Changing a nanobody against a bacterial ubiquitin-like domain-containing protein

Target sequence: MLVPLYGFLKGDTLGLIVLVDDHQPVRDITASLQQAAAPRVPPASHASVYFKGKRLEPHLTVGQAGLEPLDRVDVVPEEGDGV

Starting nanobody, numbered sequentially along its chain: DVQLVESGGGLVQAGGSLRVSCAASGRTSGIFGMGWFRQAPGKEREFVAAIHFYDDKTYYADSVKGRFTISRDSAKNTVYLQMNSLKPEDTAVYYCAAMVAYAPGGYSEPEAYNYWGQGTQVTVSS

Structure prediction before any mutation:
């Protein structure tokens, strides 16, 4: 099932709507949002997804994380990996 | 990481019809929507049509409304542009494009599209 999410990338000035499948891992949200924000925000090798203030486990699926259409997610690049 | 391949271009007489297709492959699960742009020699690339994959909402440039129809086959990751009542002014290279995220209002901006095909020539003779 396709799930549009209202994504905010730390460092970007715009909220963007990204489209994911409920079977995809949560970490794919970071890839889609960072790709869409380049070159405004350079992509980081690691980033976390937050929903309602809580970090989501990156390996869980979008469906397992309980994300529903047009839920807001915040994506925060991690500083611990510079490669 | 998305590959876009256009097909279906060619030569057609004014008033005729033509259907162009764009097949997406690779990491297609992240596509929010796809669109068509066109560029005639010496002119800027201009928006033609777009479709969003979540709700199949469509958008058209004023110059093609009522003559062109964009559609898709979700099972094949393929987008079509049906062009009817063609005019010599429609002669251009038609480019398929894909966007991975949407800022509302941005469907007609080339900068919103992350992946582009190589284009297919459409020539409308009088």
């Amino acid at each position: 099932m396709l799930v549009p999410l209202y994504g905010f990338l730390k460092g970007d000035t715009l909220g963007l709507i990204v489209l994911v499948d409920d079977h995809q891992p949560v970490r794919d949200i970071t890839a889609s949002l960072q790709q869409a924000a380049a070159p405004r925000v350079p992509p980081a090798s690691h980033a976390s997804v937050y929903f309602k203030g809580k970090r989501l486990e990156p390996h869980l699926t979008v469906g397992q994380a309980g994300l529903e259409p047009l839920d807001r997610v915040d994506v925060v690049p991690e500083e611990g990996d510079g490669v | 990481d998305v590959q876009l391949v256009e097909s279906g271009g060619g030569l057609v007489q004014a008033g005729g019809s033509l259907r162009v297709s764009c097949a997406a492959s690779g990491r297609t699960s992240g596509i929010f929507g796809m669109g068509w742009f066109r560029q005639a020699p010496g002119k800027e690339r201009e928006f033609v049509a777009a479709i969003h994959f979540y709700d199949d909402k469509t958008y058209y440039a004023d110059s093609v409304k009522g003559r062109f129809t964009i559609s898709r086959d979700s099972a094949k990751n393929t987008v079509y542009l049906q062009m009817n009542s063609l005019k010599p002014e429609d002669t251009a290279v038609y480019y398929c494009a894909a966007m991975v995220a949407y800022a509302p209002g941005g469907y007609s901006e080339p900068e919103a599209y992350n992946y582009w095909g190589q284009g297919t020539q459409v020539t409308v003779s009088s």

All structures here are computed, and every verdict on binding is a prediction from a modelled interface, not a measurement.

Trial 1. Problem: What do Ser29Gly, Phe53Leu and Val100Ile do to the starting design, our first incumbent? Solution: Predicted binding is reduced. Binder Ser29 (CDR1) and Phe53 (CDR2) only graze the target, while Val100 (CDR3) rests against the target's helical Gln35 and Ala36. The variant cannot be placed reliably, so its contacts are unknown and no single change can be blamed.

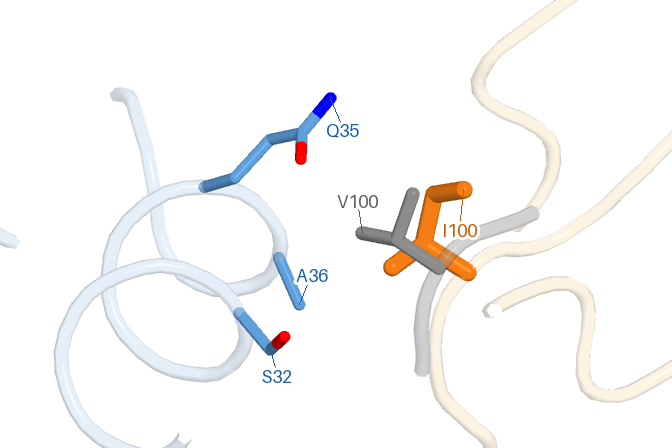
Val100Ile beside target Ser32, Gln35 and Ala36, with the old side chain gray, the new one orange and target residues blue. Throughout, dashed lines are the polar contacts of just the one model drawn; the discussion ignores those that don't recur across predictions.

Trial 2. Problem: How do Tyr54Gln and Ala101Leu fare? Solution: The variant ranks far worse, with an uncertain placement. In the incumbent, Tyr54 (CDR2) covers target Leu2, Pro4 and Leu19, and Ala101 (CDR3) meets target Leu16. Polar glutamine may suit that hydrophobic strand surface poorly, or leucine may crowd position 101.

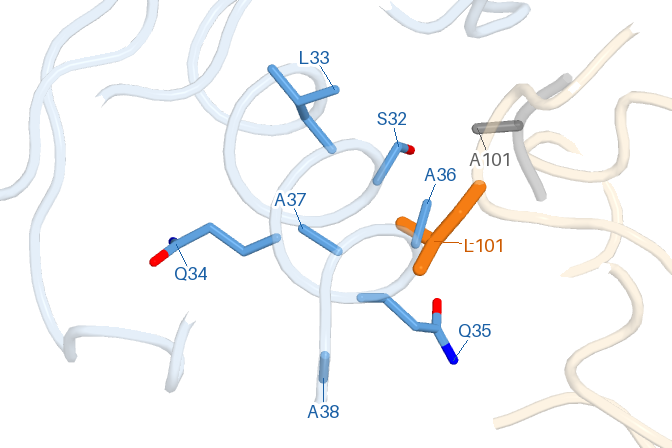
Ala101Leu, laid onto the earlier pose, with target residues Ser32 through Ala38.

Trial 3. Problem: What follows from Gly30Pro in CDR1? Solution: Predicted binding is improved, and this becomes the incumbent. Glycine only brushes target Leu19 and Ser32, whereas proline nestles against Leu2, Leu19 and Val20. Binder Ala101 also gains contact with target Val18. The ring probably helps by adding nonpolar surface and stiffening the loop.

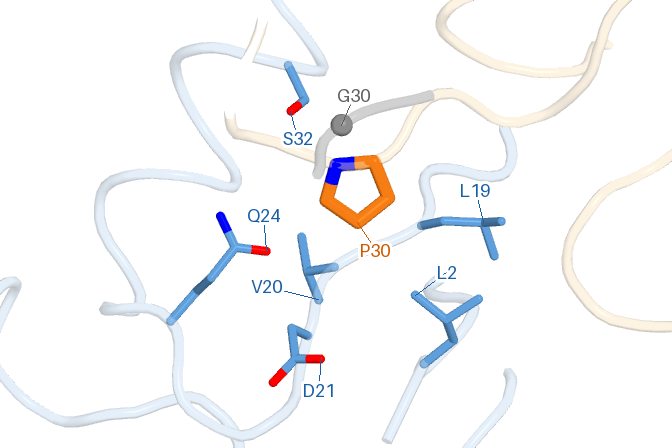
Gly30Pro among target Leu2, Leu19, Val20, Asp21, Gln24 and Ser32.

Trial 4. Problem: How do Ser29Arg, Tyr54Leu and Glu109Arg compare with the incumbent? Solution: The modelled interaction gets much weaker, and no dependable pose emerges. Incumbent Ser29 now hydrogen-bonds to target Gln24, a link that long, charged arginine may not reproduce. Binder Tyr54 covers its hydrophobic patch, while Glu109 (CDR3) has no lasting contact.

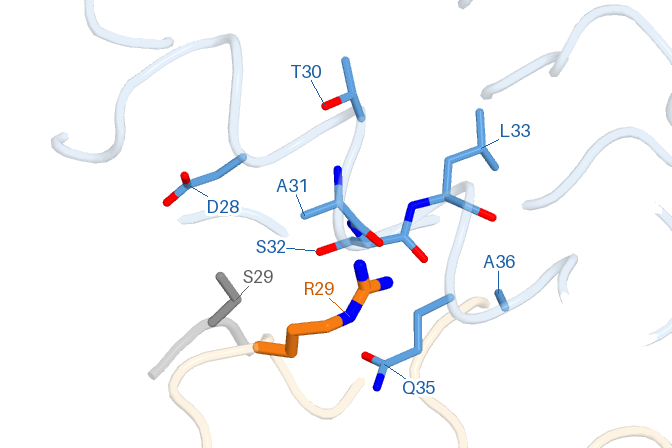
Ser29Arg, laid onto the earlier pose, near target Asp28, Ser32 and Gln35.

Trial 5. Problem: What if Ser29Arg is paired with His52Leu? Solution: This is far inferior by the score, again without a trustworthy pose. Binder His52 (CDR2) has no regular target partner. Suspicion falls on replacing Ser29, the bonding partner of target Gln24 and the change shared with trial 4, though neither trial isolates it.

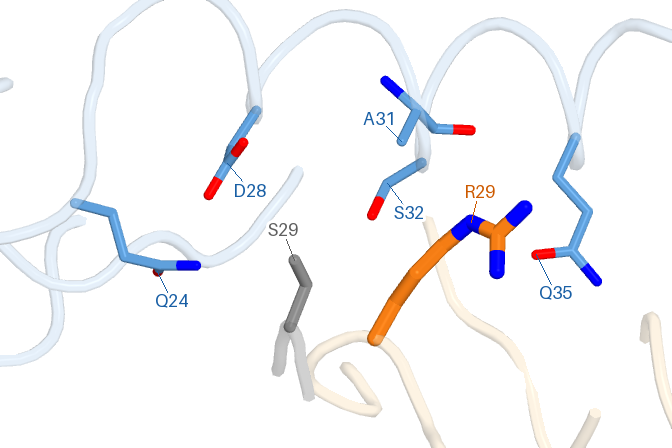
Ser29Arg near target Gln24, Asp28, Ala31, Ser32 and Gln35.

Trial 6. Problem: What is the effect of Arg27Ser, Phe32Met and Tyr102Gln? Solution: Predicted binding is sharply reduced, and placement is unresolved. Binder Arg27 (CDR1) hydrogen-bonds to target Ser32 and Gln35. Binder Phe32 (CDR1) lies against target Ile17 and Leu19, and Tyr102 (CDR3) holds Ile17 through both nonpolar contact and a backbone-to-backbone hydrogen bond. Losing both rings may strip too much cover from this strand.

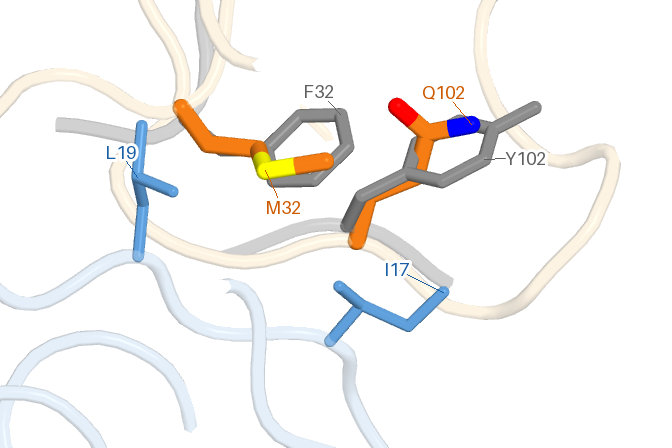
Tyr102Gln and Phe32Met beside target Ile17 and Leu19.

Trial 7. Problem: Where do Arg27Ile and Phe32Leu leave the design? Solution: It ranks far worse and has no reliable pose. Isoleucine cannot make arginine's side-chain hydrogen bonds to the target helix, and leucine lacks phenylalanine's broad face for target Ile17 and Leu19. Either loss could matter.

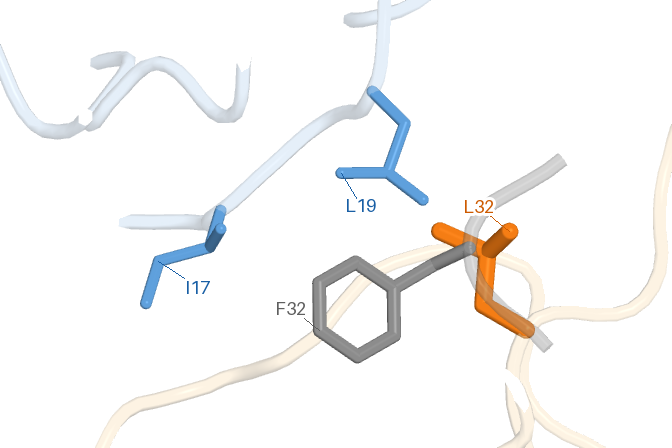
Phe32Leu beside target Ile17 and Leu19.

Trial 8. Problem: What comes of Ser29Gly, Ile31Val and Ala101Tyr? Solution: The modelled interaction becomes far weaker, with its geometry in doubt. Glycine removes the hydroxyl available to target Gln24, while binder Ile31 (CDR1) only skims target Leu19. Tyrosine may be too large where alanine fits against target Leu16 and Val18.

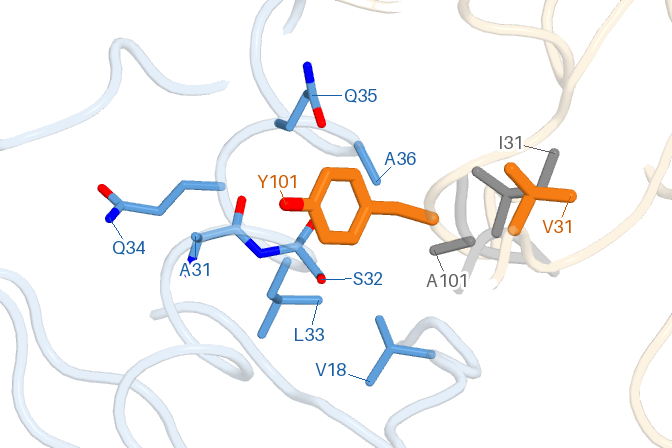
Ala101Tyr and Ile31Val, laid onto the earlier pose, near target Val18 and Ala31 through Ala36.

Trial 9. Problem: How does the design respond to Ser29His and Tyr54Arg? Solution: Predicted binding is greatly reduced, and the model cannot settle on a pose. Histidine may disturb the bond to target Gln24, and arginine would bring a charge to the nonpolar patch of target Leu2, Pro4 and Leu19.

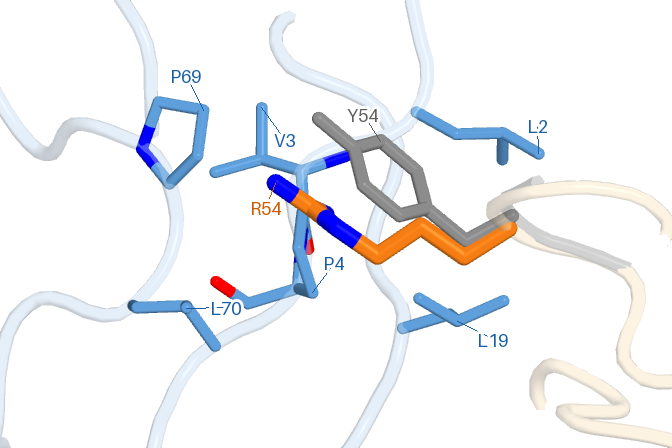
Tyr54Arg, laid onto the earlier pose, near target Leu2, Pro4, Leu19 and Pro69.

Trial 10. Problem: What does Ala103Gly do alone in CDR3? Solution: It ranks far worse, leaving no credible pose. Alanine makes only glancing contact with target Gly15 and Leu16, so contacts do not explain the size of the drop. Added loop flexibility is one possibility.

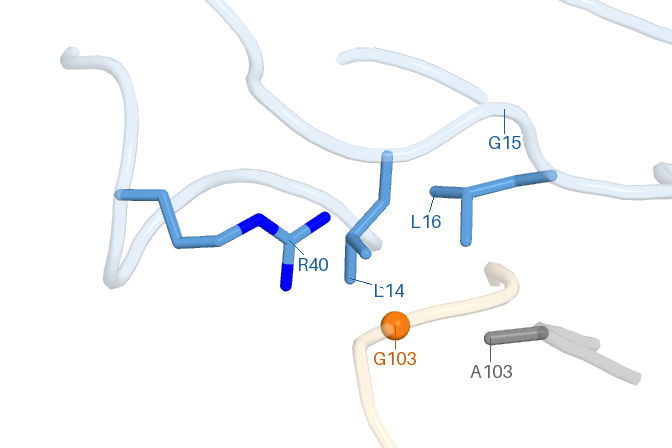
Ala103Gly, laid onto the earlier pose, near target Leu14, Gly15, Leu16 and Arg40.

Trial 11. Problem: What happens with Pro30Ser, Tyr102Phe and Asn114Gln? Solution: The variant is far inferior by the score, and its placement is uncertain. Phenylalanine retains the ring that meets target Ile17, and binder Asn114 (CDR3) hardly reaches target Gln35 and Ala36. Given trial 3, losing proline's contacts with target Leu2, Leu19 and Val20 is a plausible cause.

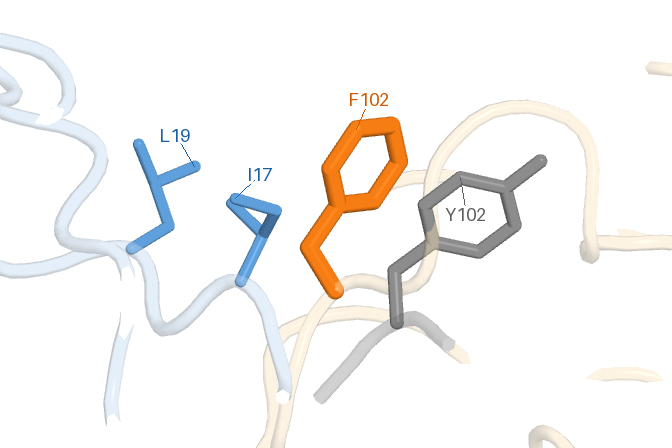
Tyr102Phe beside target Ile17 and Leu19.

Trial 12. Problem: How do Pro30Val and Ala101Val perform? Solution: The modelled interaction weakens greatly, with no secure pose. Valine is nonpolar but lacks proline's backbone constraint, and its branch may crowd target Leu16 and Val18 at binder position 101. Every larger residue tried there has accompanied a loss, though always with other changes.

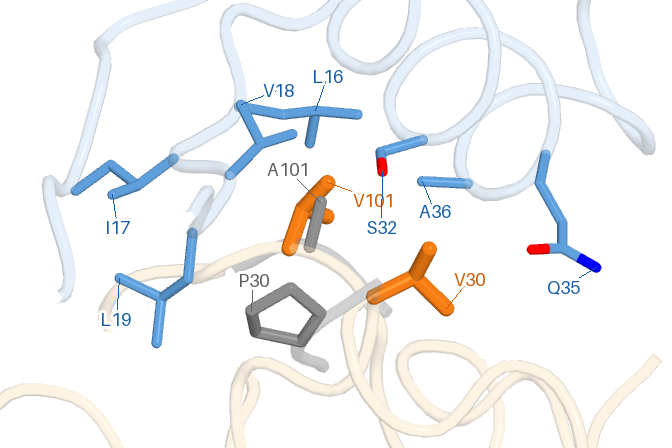
Pro30Val and Ala101Val, laid onto the earlier pose, near target Leu16 through Leu19, Ser32, Gln35 and Ala36.

Trial 13. Problem: What results from Val100Leu, Ala103Gly and Glu109Arg? Solution: Predicted binding is improved, and all three enter the incumbent. At binder position 100, contact shifts from target Ser32 and Ala36 to Gln35 and Ala36, and binder Pro104 gains target Leu14. Gly103 still only brushes the target, and Arg109 has no steady partner. Leucine's reach may help, but credit cannot be divided. Since Ala103Gly lost alone, its effect may depend on context.

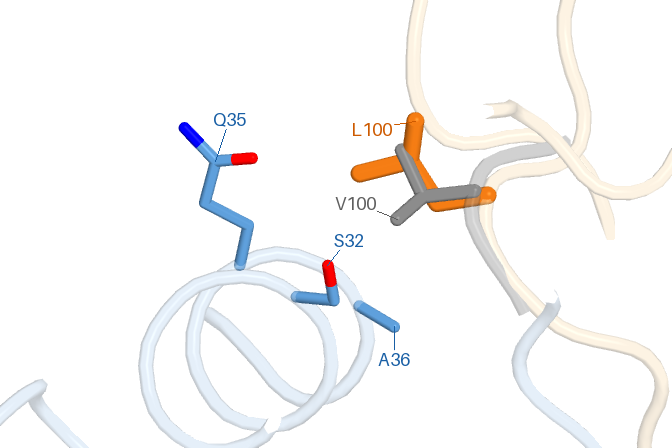
Val100Leu beside target Ser32, Gln35 and Ala36.

Trial 14. Problem: What about Tyr54Leu with Ala112Ser? Solution: The pair ranks better and is carried forward. Leucine keeps contact with target Pro4 and Leu19 but gives up Leu2, while binder position 112 (CDR3) has no steady contact either way. The contacts do not explain the gain, but they suggest this patch accepts a nonaromatic hydrophobe. Tyr54Leu also appeared in the losing trial 4, with different companions.

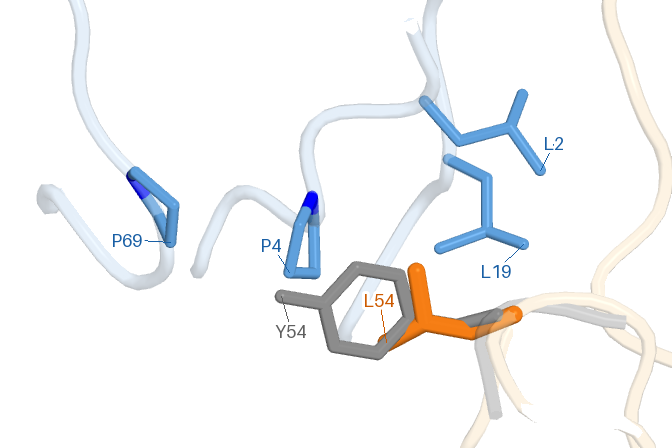
Tyr54Leu near target Leu2, Pro4, Leu19 and Pro69.

Trial 15. Problem: What does Leu100Ala do by itself? Solution: Predicted binding is greatly reduced. Alanine still meets target Ala36 but loses Gln35. This single change suggests that binder position 100 needs enough length to lie across both helix residues.

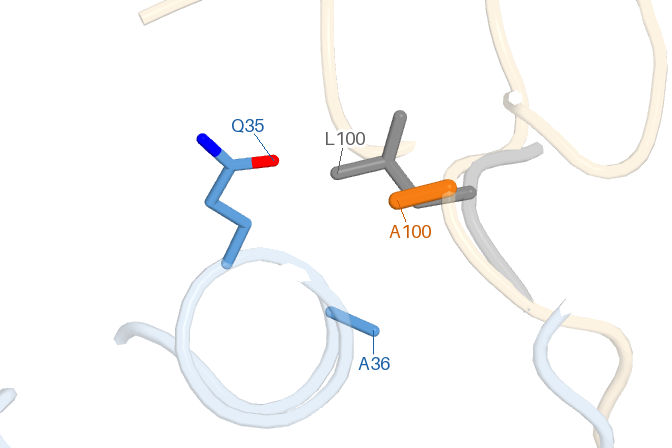
Leu100Ala beside target Gln35 and Ala36.

Trial 16. Problem: What is the outcome of Tyr115Thr in CDR3? Solution: The modelled interaction gets weaker. Tyrosine hydrogen-bonds to target Gln35, whereas threonine makes no lasting contact. Both carry a hydroxyl, so the difference is probably reach.

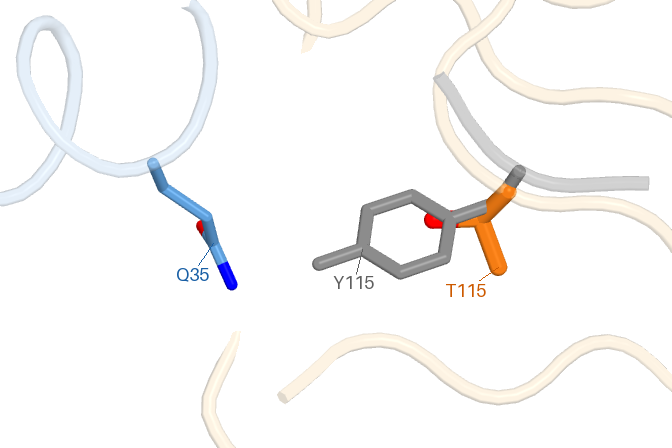
Tyr115Thr near target Gln35.

The best design is the incumbent from trial 14, carrying Gly30Pro, Tyr54Leu, Val100Leu, Ala103Gly, Glu109Arg and Ala112Ser. It ranks far better than the start, and its predicted interface is moderately confident.

Final sequence: DVQLVESGGGLVQAGGSLRVSCAASGRTSPIFGMGWFRQAPGKEREFVAAIHFLDDKTYYADSVKGRFTISRDSAKNTVYLQMNSLKPEDTAVYYCAAMLAYGPGGYSRPESYNYWGQGTQVTVSS

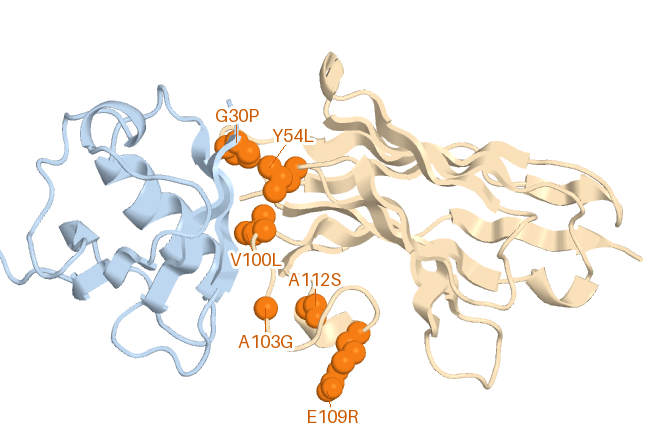
The final complex, with the target pale blue, the binder pale orange and side chains that differ from the start as orange spheres.

What does this target want from a binder? On its strands, the predictions favor nonpolar cover: binder Pro30 against target Leu2 and Leu19, Phe32 against Ile17 and Leu19, Leu54 against Pro4 and Leu19, and small Ala101 against Leu16 and Val18. Binder Tyr102 adds a ring and a backbone hydrogen bond at target Ile17, and Pro104 meets Leu14 in the neighboring loop.

On the target helix, they favor reach: binder Leu100 across Gln35 and Ala36, with Tyr115 hydrogen-bonded to Gln35. Binder Asn114 bonds to the backbone of target Ala36, and small, polar Ser29 to target Gln24.

Single changes give the firmest support for proline at binder position 30, and argue against shortening 100 or 115 and against introducing Gly103 alone. Combined changes suggest, less surely, avoiding bulk at 101, polar or charged residues at 54, and replacement of Arg27, Ser29 or Phe32.